A nanobody against baseplate assembly protein GpJ

The target was baseplate assembly protein GpJ from Pseudomonadota.

Target sequence: MVENALNSENVRPVADRLTVRSAEIIPYRVEATIFLYPGPEAEPVMAAAKASLQKYIASQTRLGRDIRRSAIFAALHVEGVQRVELASPLADVVLNKTQAASCTQWSVTNGGTDE

Starting nanobody, numbered sequentially along the chain: QVQLVESGGGLVQAGGSLRLSCAASGRTDNINAMGWYRQAPGKQRELVAAISSSGNTTYGDFVKGRFTISRGNAKNTVYLQMNSLSVEDTAVYYCAAEVILRARTGGEPPATELYWGQGTQVTVSS

Folding the sequences together gives this model.
Amino acid sequence: MVENALNSENVRPVADRLTVRSAEIIPYRVEATIFLYPGPEAEPVMAAAKASLQKYIASQTRLGRDIRRSAIFAALHVEGVQRVELASPLADVVLNKTQAASCTQWSVTNGGTDE
Amino acid sequence: QVQLVESGGGLVQAGGSLRLSCAASGRTDNINAMGWYRQAPGKQRELVAAISSSGNTTYGDFVKGRFTISRGNAKNTVYLQMNSLSVEDTAVYYCAAEVILRARTGGEPPATELYWGQGTQVTVSS
Repeated sequence: MVENALNSENVRPVADRLTVRSAEIIPYRVEATIFLYPGPEAEPVMAAAKASLQKYIASQTRLGRDIRRSAIFAALHVEGVQRVELASPLADVVLNKTQAASCTQWSVTNGGTDE
Repeated sequence: QVQLVESGGGLVQAGGSLRLSCAASGRTDNINAMGWYRQAPGKQRELVAAISSSGNTTYGDFVKGRFTISRGNAKNTVYLQMNSLSVEDTAVYYCAAEVILRARTGGEPPATELYWGQGTQVTVSS
């Protein structure tokens, strides 16, 4: 009687390794500069933009969840932001069902004011 | 670990066309995306176009269908076809590549790094 010996060998260790490798992790980073309208205190606006970006990043940690530049722009464009310049990711990160994106670092820099 | 060499820049009359090329060398098997930024004097560097390893393209809003990014057969070269050029397109055009850096000592997550070329001047005369 072949009693699940093959299923034992399926591999809780191998499945963990295969799950990590079959759920291929695609790294990305966010490098952005935001420009603020004149007048408002910069710190609350910068904090709101960073918090909104972190929320977006967290929401996109599931398999098959694309990272879209347009969504990053939308997340950073909180009240008080005039415009956003996004250096990274250079292109959208489009994933299939076995891939997940992982943000390895992010920075949001105050570029100053602009009309 | 990746070097980028731009070519194809130069002087062109308004309404004309120009084709930029960028070739990557070195560890090119981990390139995730390639593209171009530009910077005119006194202005911020801005995205012109990018293409991912999966073929997804992104264009800056100012492009308005005039430029097309494509990849060469070996996928370590990208081209930017620029049509209907105007004086406002005058800038230094920089090639960029995003490269995936794999962990070398287990436990570290993978990371990315952005590489830049030295830039090529595009000048549009009226």

All structures and binding outcomes described here were predicted by computation, not measured.

The first design carried Thr112→Val in CDR3, and predicted binding was improved. Threonine had rested against the target's Pro27. Valine kept that contact, reached Tyr28 and Arg29 as well, and formed a hydrogen bond from its backbone to Arg29. Exchanging a hydroxyl for a methyl group probably let the residue settle against the nonpolar parts of this stretch. This design became the running best.

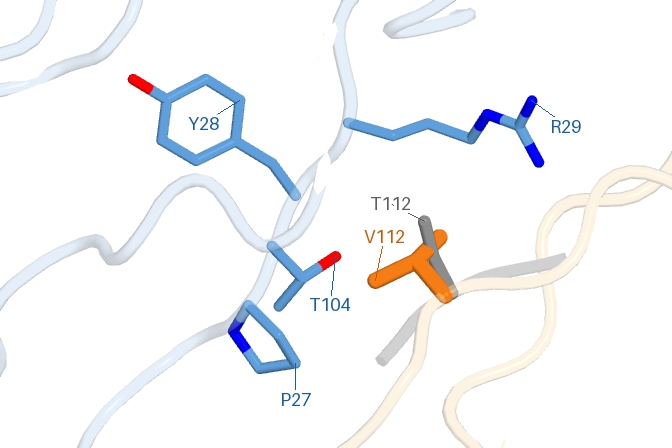
Thr112→Val beside target Pro27, Tyr28 and Arg29, with the old side chain gray, the new one orange and target residues blue. Only one of the repeated predictions is pictured each time, with dashes for its possible hydrogen bonds; the discussion ignores those that don't recur across predictions.

Glu98→Arg, also in CDR3, was predicted to be severely damaging. Glutamate had hydrogen-bonded to the target's Ser88 and the backbone of Leu90 while lying against Pro89 and Leu90. With arginine, no reliable binding arrangement emerged. Its longer, positive side chain presumably could not replace the carboxylate as a hydrogen-bond acceptor.

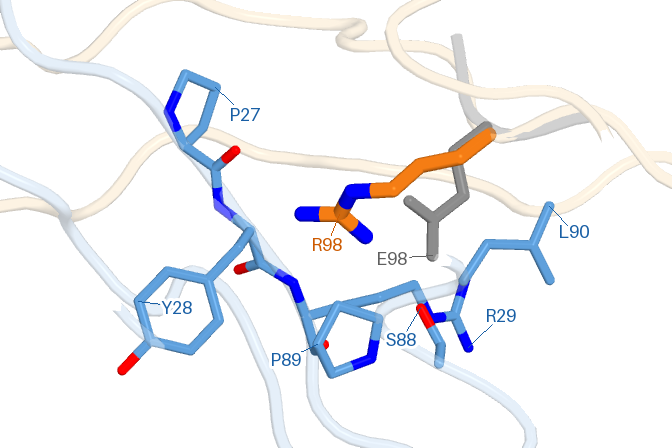
Glu98→Arg overlaid on the earlier pose, near target Arg29, Ser88, Pro89 and Leu90.

With Glu98→Phe/Pro110→Gln, predicted binding was greatly reduced, and the nanobody could not be placed with confidence. Phenylalanine had no means of making the glutamate's hydrogen bonds, and glutamine replaced a ring that had lain against the target's Pro27. Either loss could have contributed.

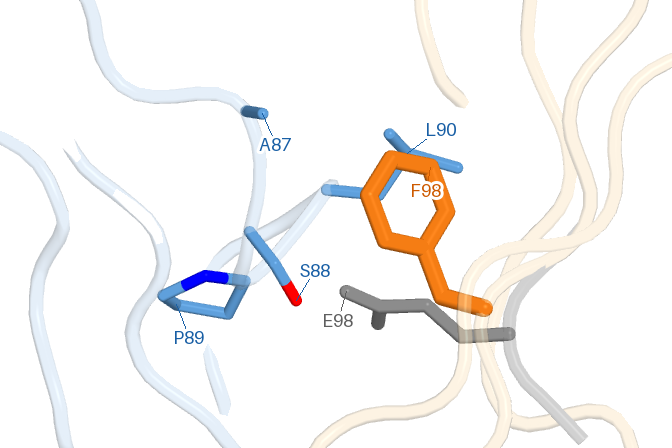
Glu98→Phe overlaid on the earlier pose, near target Ser88, Pro89 and Leu90.

Val112→Thr/Glu113→Tyr reduced predicted binding. The restored threonine kept the backbone hydrogen bond to the target's Arg29 but lost touch with Pro27 and Tyr28. Binder residue 113 only grazed Arg29 in either form. Together with the first design, this pointed to the loss of valine as the likelier cause.

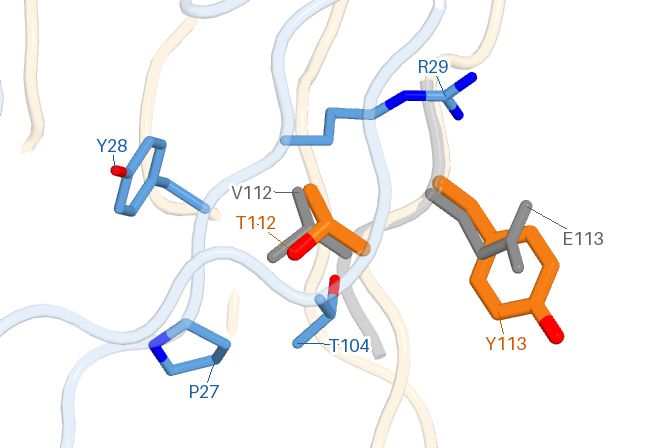
Val112→Thr/Glu113→Tyr with target Pro27, Tyr28, Arg29 and Thr104.

The pair Asn56→Thr/Val112→Pro was predicted to be damaging. Proline still covered target residues Pro27 to Arg29 but lacked the backbone hydrogen bond, and Thr56 in CDR2 gave up faint contacts with the target's Ala91 and Asp92. Elsewhere, binder Tyr37 lost its hydrogen bond to target Leu86, and binder Ala96 left target Leu90. A new salt bridge from binder Arg102 to target Glu24 evidently did not compensate.

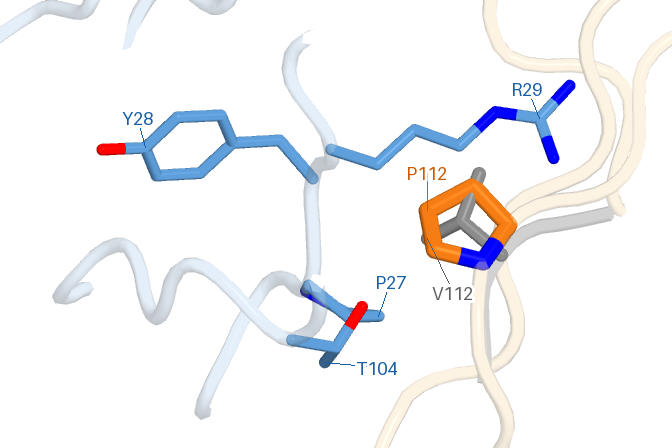
Val112→Pro with target Pro27, Tyr28 and Arg29.

Ala33→Tyr/Glu98→Lys sharply reduced predicted binding and left no dependable model of the complex. Both original residues had touched the target's Leu90. Lysine reversed the charge at position 98, as arginine had, while tyrosine may have crowded the space that alanine occupied in CDR1.

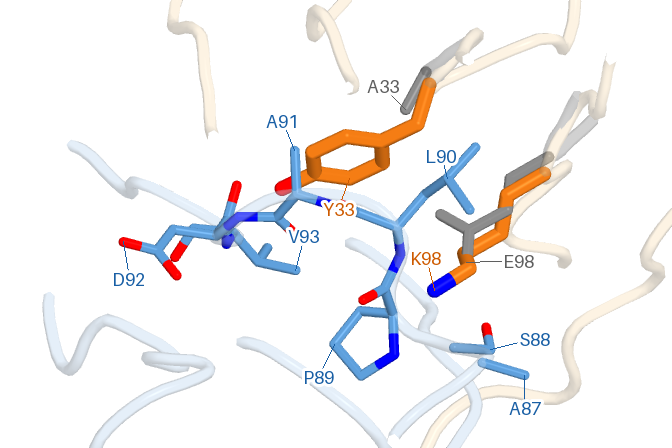
Ala33→Tyr/Glu98→Lys overlaid on the earlier pose, along target Ala87 to Val93.

For Ala33→Leu/Arg102→Pro, predicted binding was reduced. Leucine met the target's Leu90 just as alanine had, and binder residue 102 had no lasting contact before or after. The contacts did not explain the result.

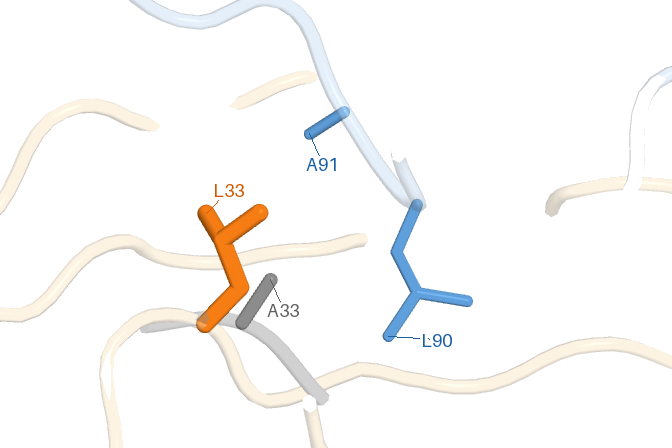
Ala33→Leu beside target Leu90 and Ala91.

Ser52→Phe/Ala96→Asp was predicted to be damaging. The nanobody adopted a different pose, in which Phe52 lay against the target's Glu85, Leu86 and Ala87, whereas serine had only brushed Ala91. Asp96 lost the alanine's contact with target Leu90. A carboxylate was plausibly a poor neighbor for that leucine, although either substitution could have driven the rearrangement.

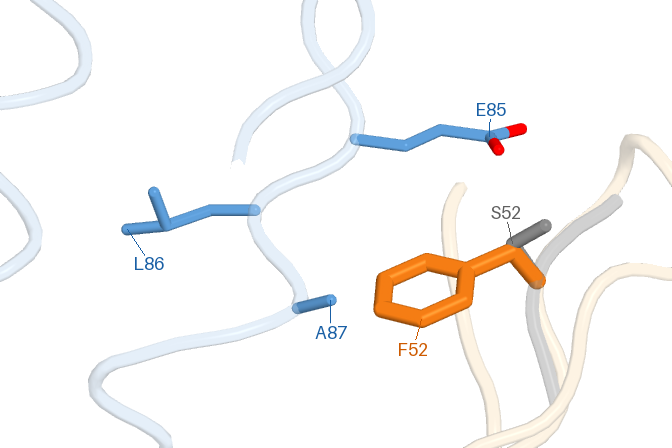
Ser52→Phe near target Glu85, Leu86 and Ala87, with the earlier binder overlaid on the new pose.

The design with Ala97→Val/Leu114→Tyr showed reduced predicted binding. Leu114 had leaned on the target's Leu90, whereas tyrosine met Arg29 and hydrogen-bonded to Ser88. Val97 lost the alanine's marginal contact with that same leucine. Binder Arg102 gained a salt bridge to target Glu24, but binder Tyr37 and Val112 lost their hydrogen bonds to target Leu86 and Arg29, respectively, and binder Ala96 parted from Leu90. The new polar contacts seemed a poor exchange for these losses.

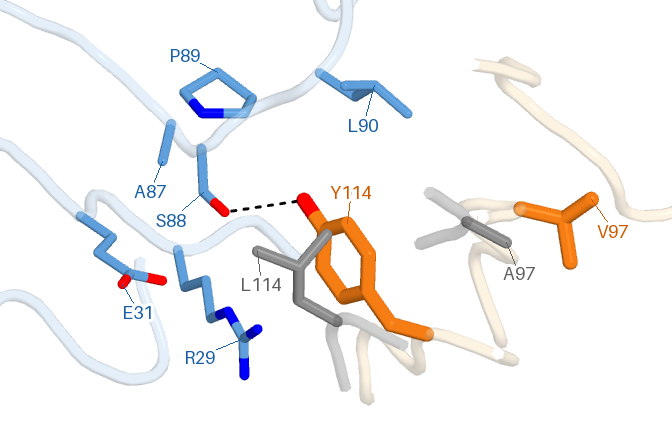
Ala97→Val/Leu114→Tyr with target Arg29, Ser88 and Leu90.

Pro110→Ala/Val112→Pro was predicted to be damaging. Alanine scarcely reached the target's Pro27, against which Pro110 had rested. Pro112 here retained the valine's contacts, including the backbone hydrogen bond. Looser packing on Pro27 was therefore a possible cause, though the two substitutions were not separated.

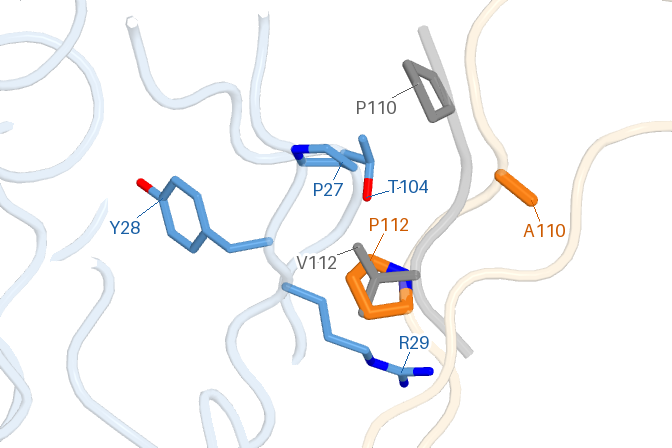
Pro110→Ala/Val112→Pro beside target Pro27, Tyr28 and Arg29.

With Gly35→Leu/Thr58→Ile, predicted binding was greatly reduced, and no trustworthy pose was found. Gly35 had sat at the edge of the target's Leu90, and Thr58 had lightly touched Arg69 and Leu90 to Asp92. Leucine may have found no room in place of glycine, or isoleucine may have suited its partly charged surroundings poorly.

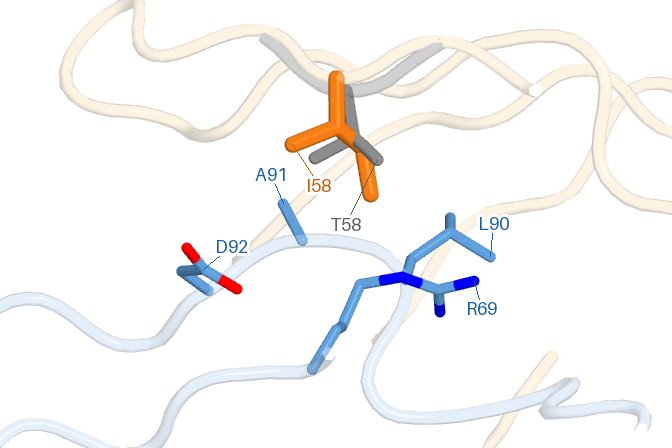
Thr58→Ile overlaid on the earlier pose, near target Arg69, Leu90, Ala91 and Asp92.

Ala33→Gln/Val112→Leu reduced predicted binding. Glutamine added hydrogen bonds to the target backbone at Leu90 and Ala91. Leucine, however, lost the backbone hydrogen bond to target Arg29 while keeping the packing, and binder Glu98 drew away from target Pro89. Added hydrogen bonds at one site thus did not ensure a better interface overall.

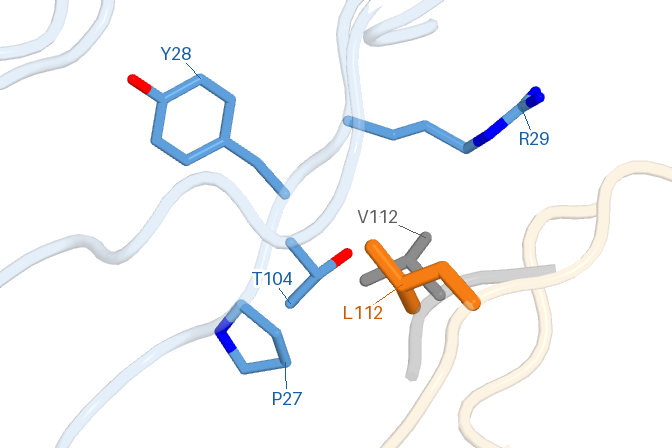
Val112→Leu with target Pro27, Tyr28 and Arg29.

Ala33→Phe/Arg102→Asp was predicted to be highly damaging, and the complex could not be modelled reliably. Because Arg102 had held no stable contact, an aromatic ring crowding the target's Leu90 was the simpler explanation, but an effect of the charge reversal could not be excluded.

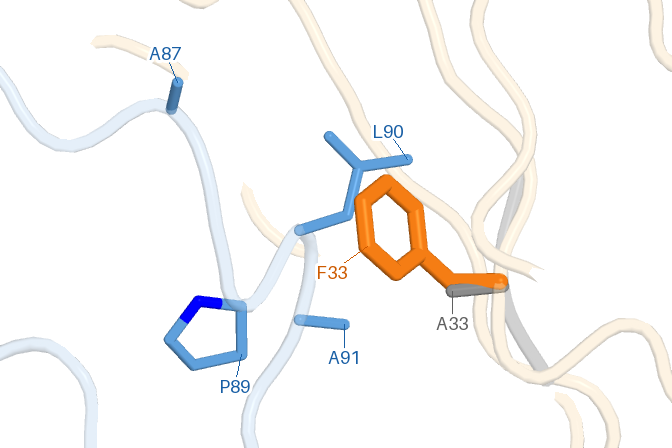
Ala33→Phe overlaid on the earlier pose, near target Pro89, Leu90 and Ala91.

The single substitution Glu98→Trp greatly reduced predicted binding, again without a credible pose. The bulky indole presumably could not reproduce the hydrogen bonds to the target's Ser88 and Leu90. Aromatic and basic replacements had fared alike, suggesting a need for the glutamate's acceptor chemistry, its smaller size, or both.

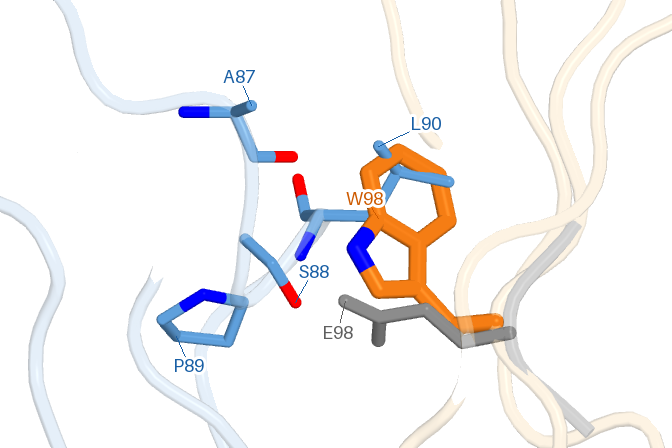
Glu98→Trp overlaid on the earlier pose, along target Ala87 to Leu90.

Leu114→Glu was predicted to be severely damaging. Glutamate abandoned the target's Leu90 for a salt bridge with Arg29, which also put it near the like-charged Glu31. The pose shifted, bringing binder Glu46 close to target Glu85, and binder Tyr37, Ala96 and Val112 lost the same contacts as in the Tyr114 design. A nonpolar residue here appeared to matter more than an ion pair.

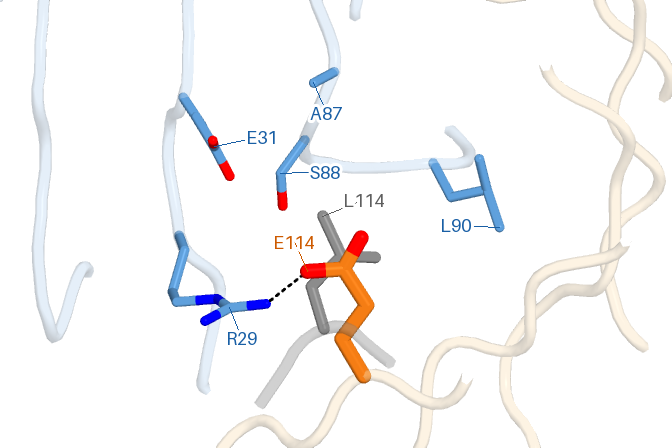
Leu114→Glu with target Arg29, Glu31 and Leu90.

For Asn56→Val/Val112→Pro, predicted binding was sharply reduced, and the nanobody's placement became uncertain. Asn56 had only skimmed the target's Ala91 and Asp92, while Val112 had held Pro27 to Arg29. Earlier Pro112 designs had suffered less, so Val56 may have added to the harm, though those faint contacts did not show how.

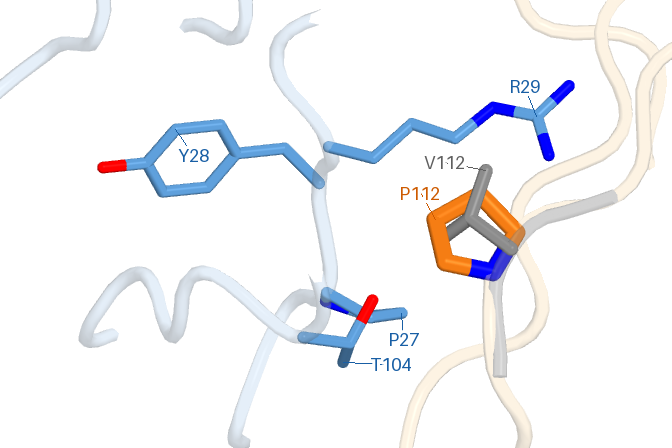
Val112→Pro near target Pro27, Tyr28, Arg29 and Thr104.

Thr58→Asn/Ile100→Arg was predicted to be strongly advantageous. Where threonine had made only glancing contacts, Asn58 settled against the target's Arg69 and Ala91 and hydrogen-bonded to both the backbone and side chain of Asp92. Arg100 kept the isoleucine's contact with target Pro27, and binder Gln44 gained one with target Arg83. The amide's longer reach and its ability to both donate and accept hydrogen bonds offered a plausible explanation, but neither substitution was tested alone. Both joined Val112 in the running best.

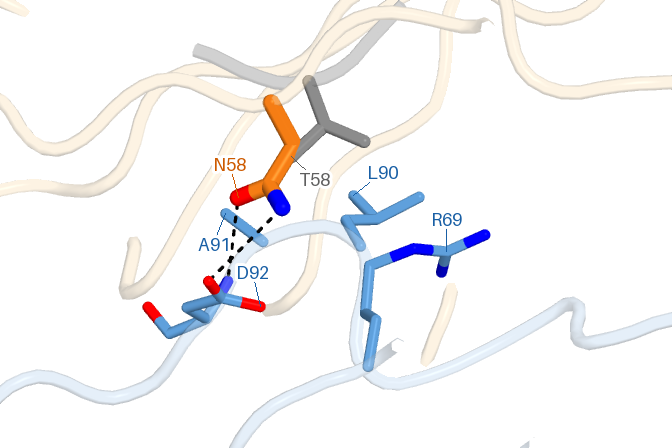
Thr58→Asn with target Arg69, Leu90, Ala91 and Asp92.

On that background, Ala111→Lys/Val112→Pro greatly reduced predicted binding and gave no reliable complex. The backbone of Val112 had by then been hydrogen-bonded to both Arg29 and Gln105 of the target, and proline, lacking an amide hydrogen, may have disturbed this arrangement. Lysine also added bulk and charge where alanine had just reached the target's Thr104 and Gln105.

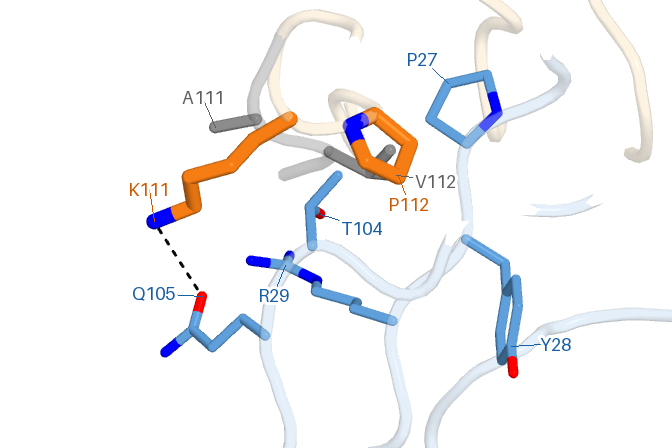
Ala111→Lys/Val112→Pro with target Pro27 to Arg29, Thr104 and Gln105.

The best design overall carried Thr58→Asn/Ile100→Arg/Thr112→Val. Its predicted binding was greatly improved over the start, and its interface was modelled with confidence.

Its sequence: QVQLVESGGGLVQAGGSLRLSCAASGRTDNINAMGWYRQAPGKQRELVAAISSSGNTNYGDFVKGRFTISRGNAKNTVYLQMNSLSVEDTAVYYCAAEVRLRARTGGEPPAVELYWGQGTQVTVSS

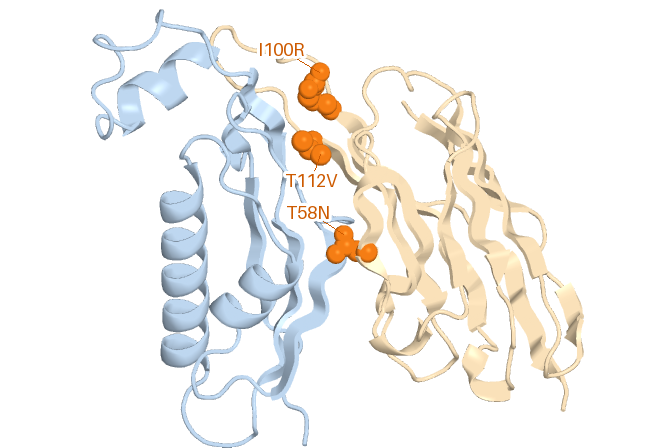
The whole final complex, with the target pale blue, the binder pale orange and the side chains that differ from the start as orange spheres.

The predictions favored a binder that surrounded the target's Leu90 with nonpolar surface, supplied by the small Ala33, Ala50 and Ala96 and the larger Tyr37 and Leu114. Hydrogen bonds bordered this patch, from binder Tyr37 to the target backbone at Leu86 and Ala87, and from binder Glu98 to target Ser88 and the Leu90 backbone. The binder's Asn58, favored in combination with Arg100, extended that border to target Asp92. At a second patch, target Pro27 to Arg29, the predictions preferred a compact, nonpolar valine at binder position 112 with its backbone free to hydrogen-bond, while Arg100 lay against Pro27.

The clearest things to avoid in the binder were a basic or aromatic residue at 98 and a negative charge at 114. Larger side chains at 33, proline at 112, leucine at 35 and aspartate at 96 were also disfavored, although each was seen only alongside another substitution. New salt bridges did not rescue predicted binding when packing around the target's Leu90 and the existing backbone hydrogen bonds were weakened.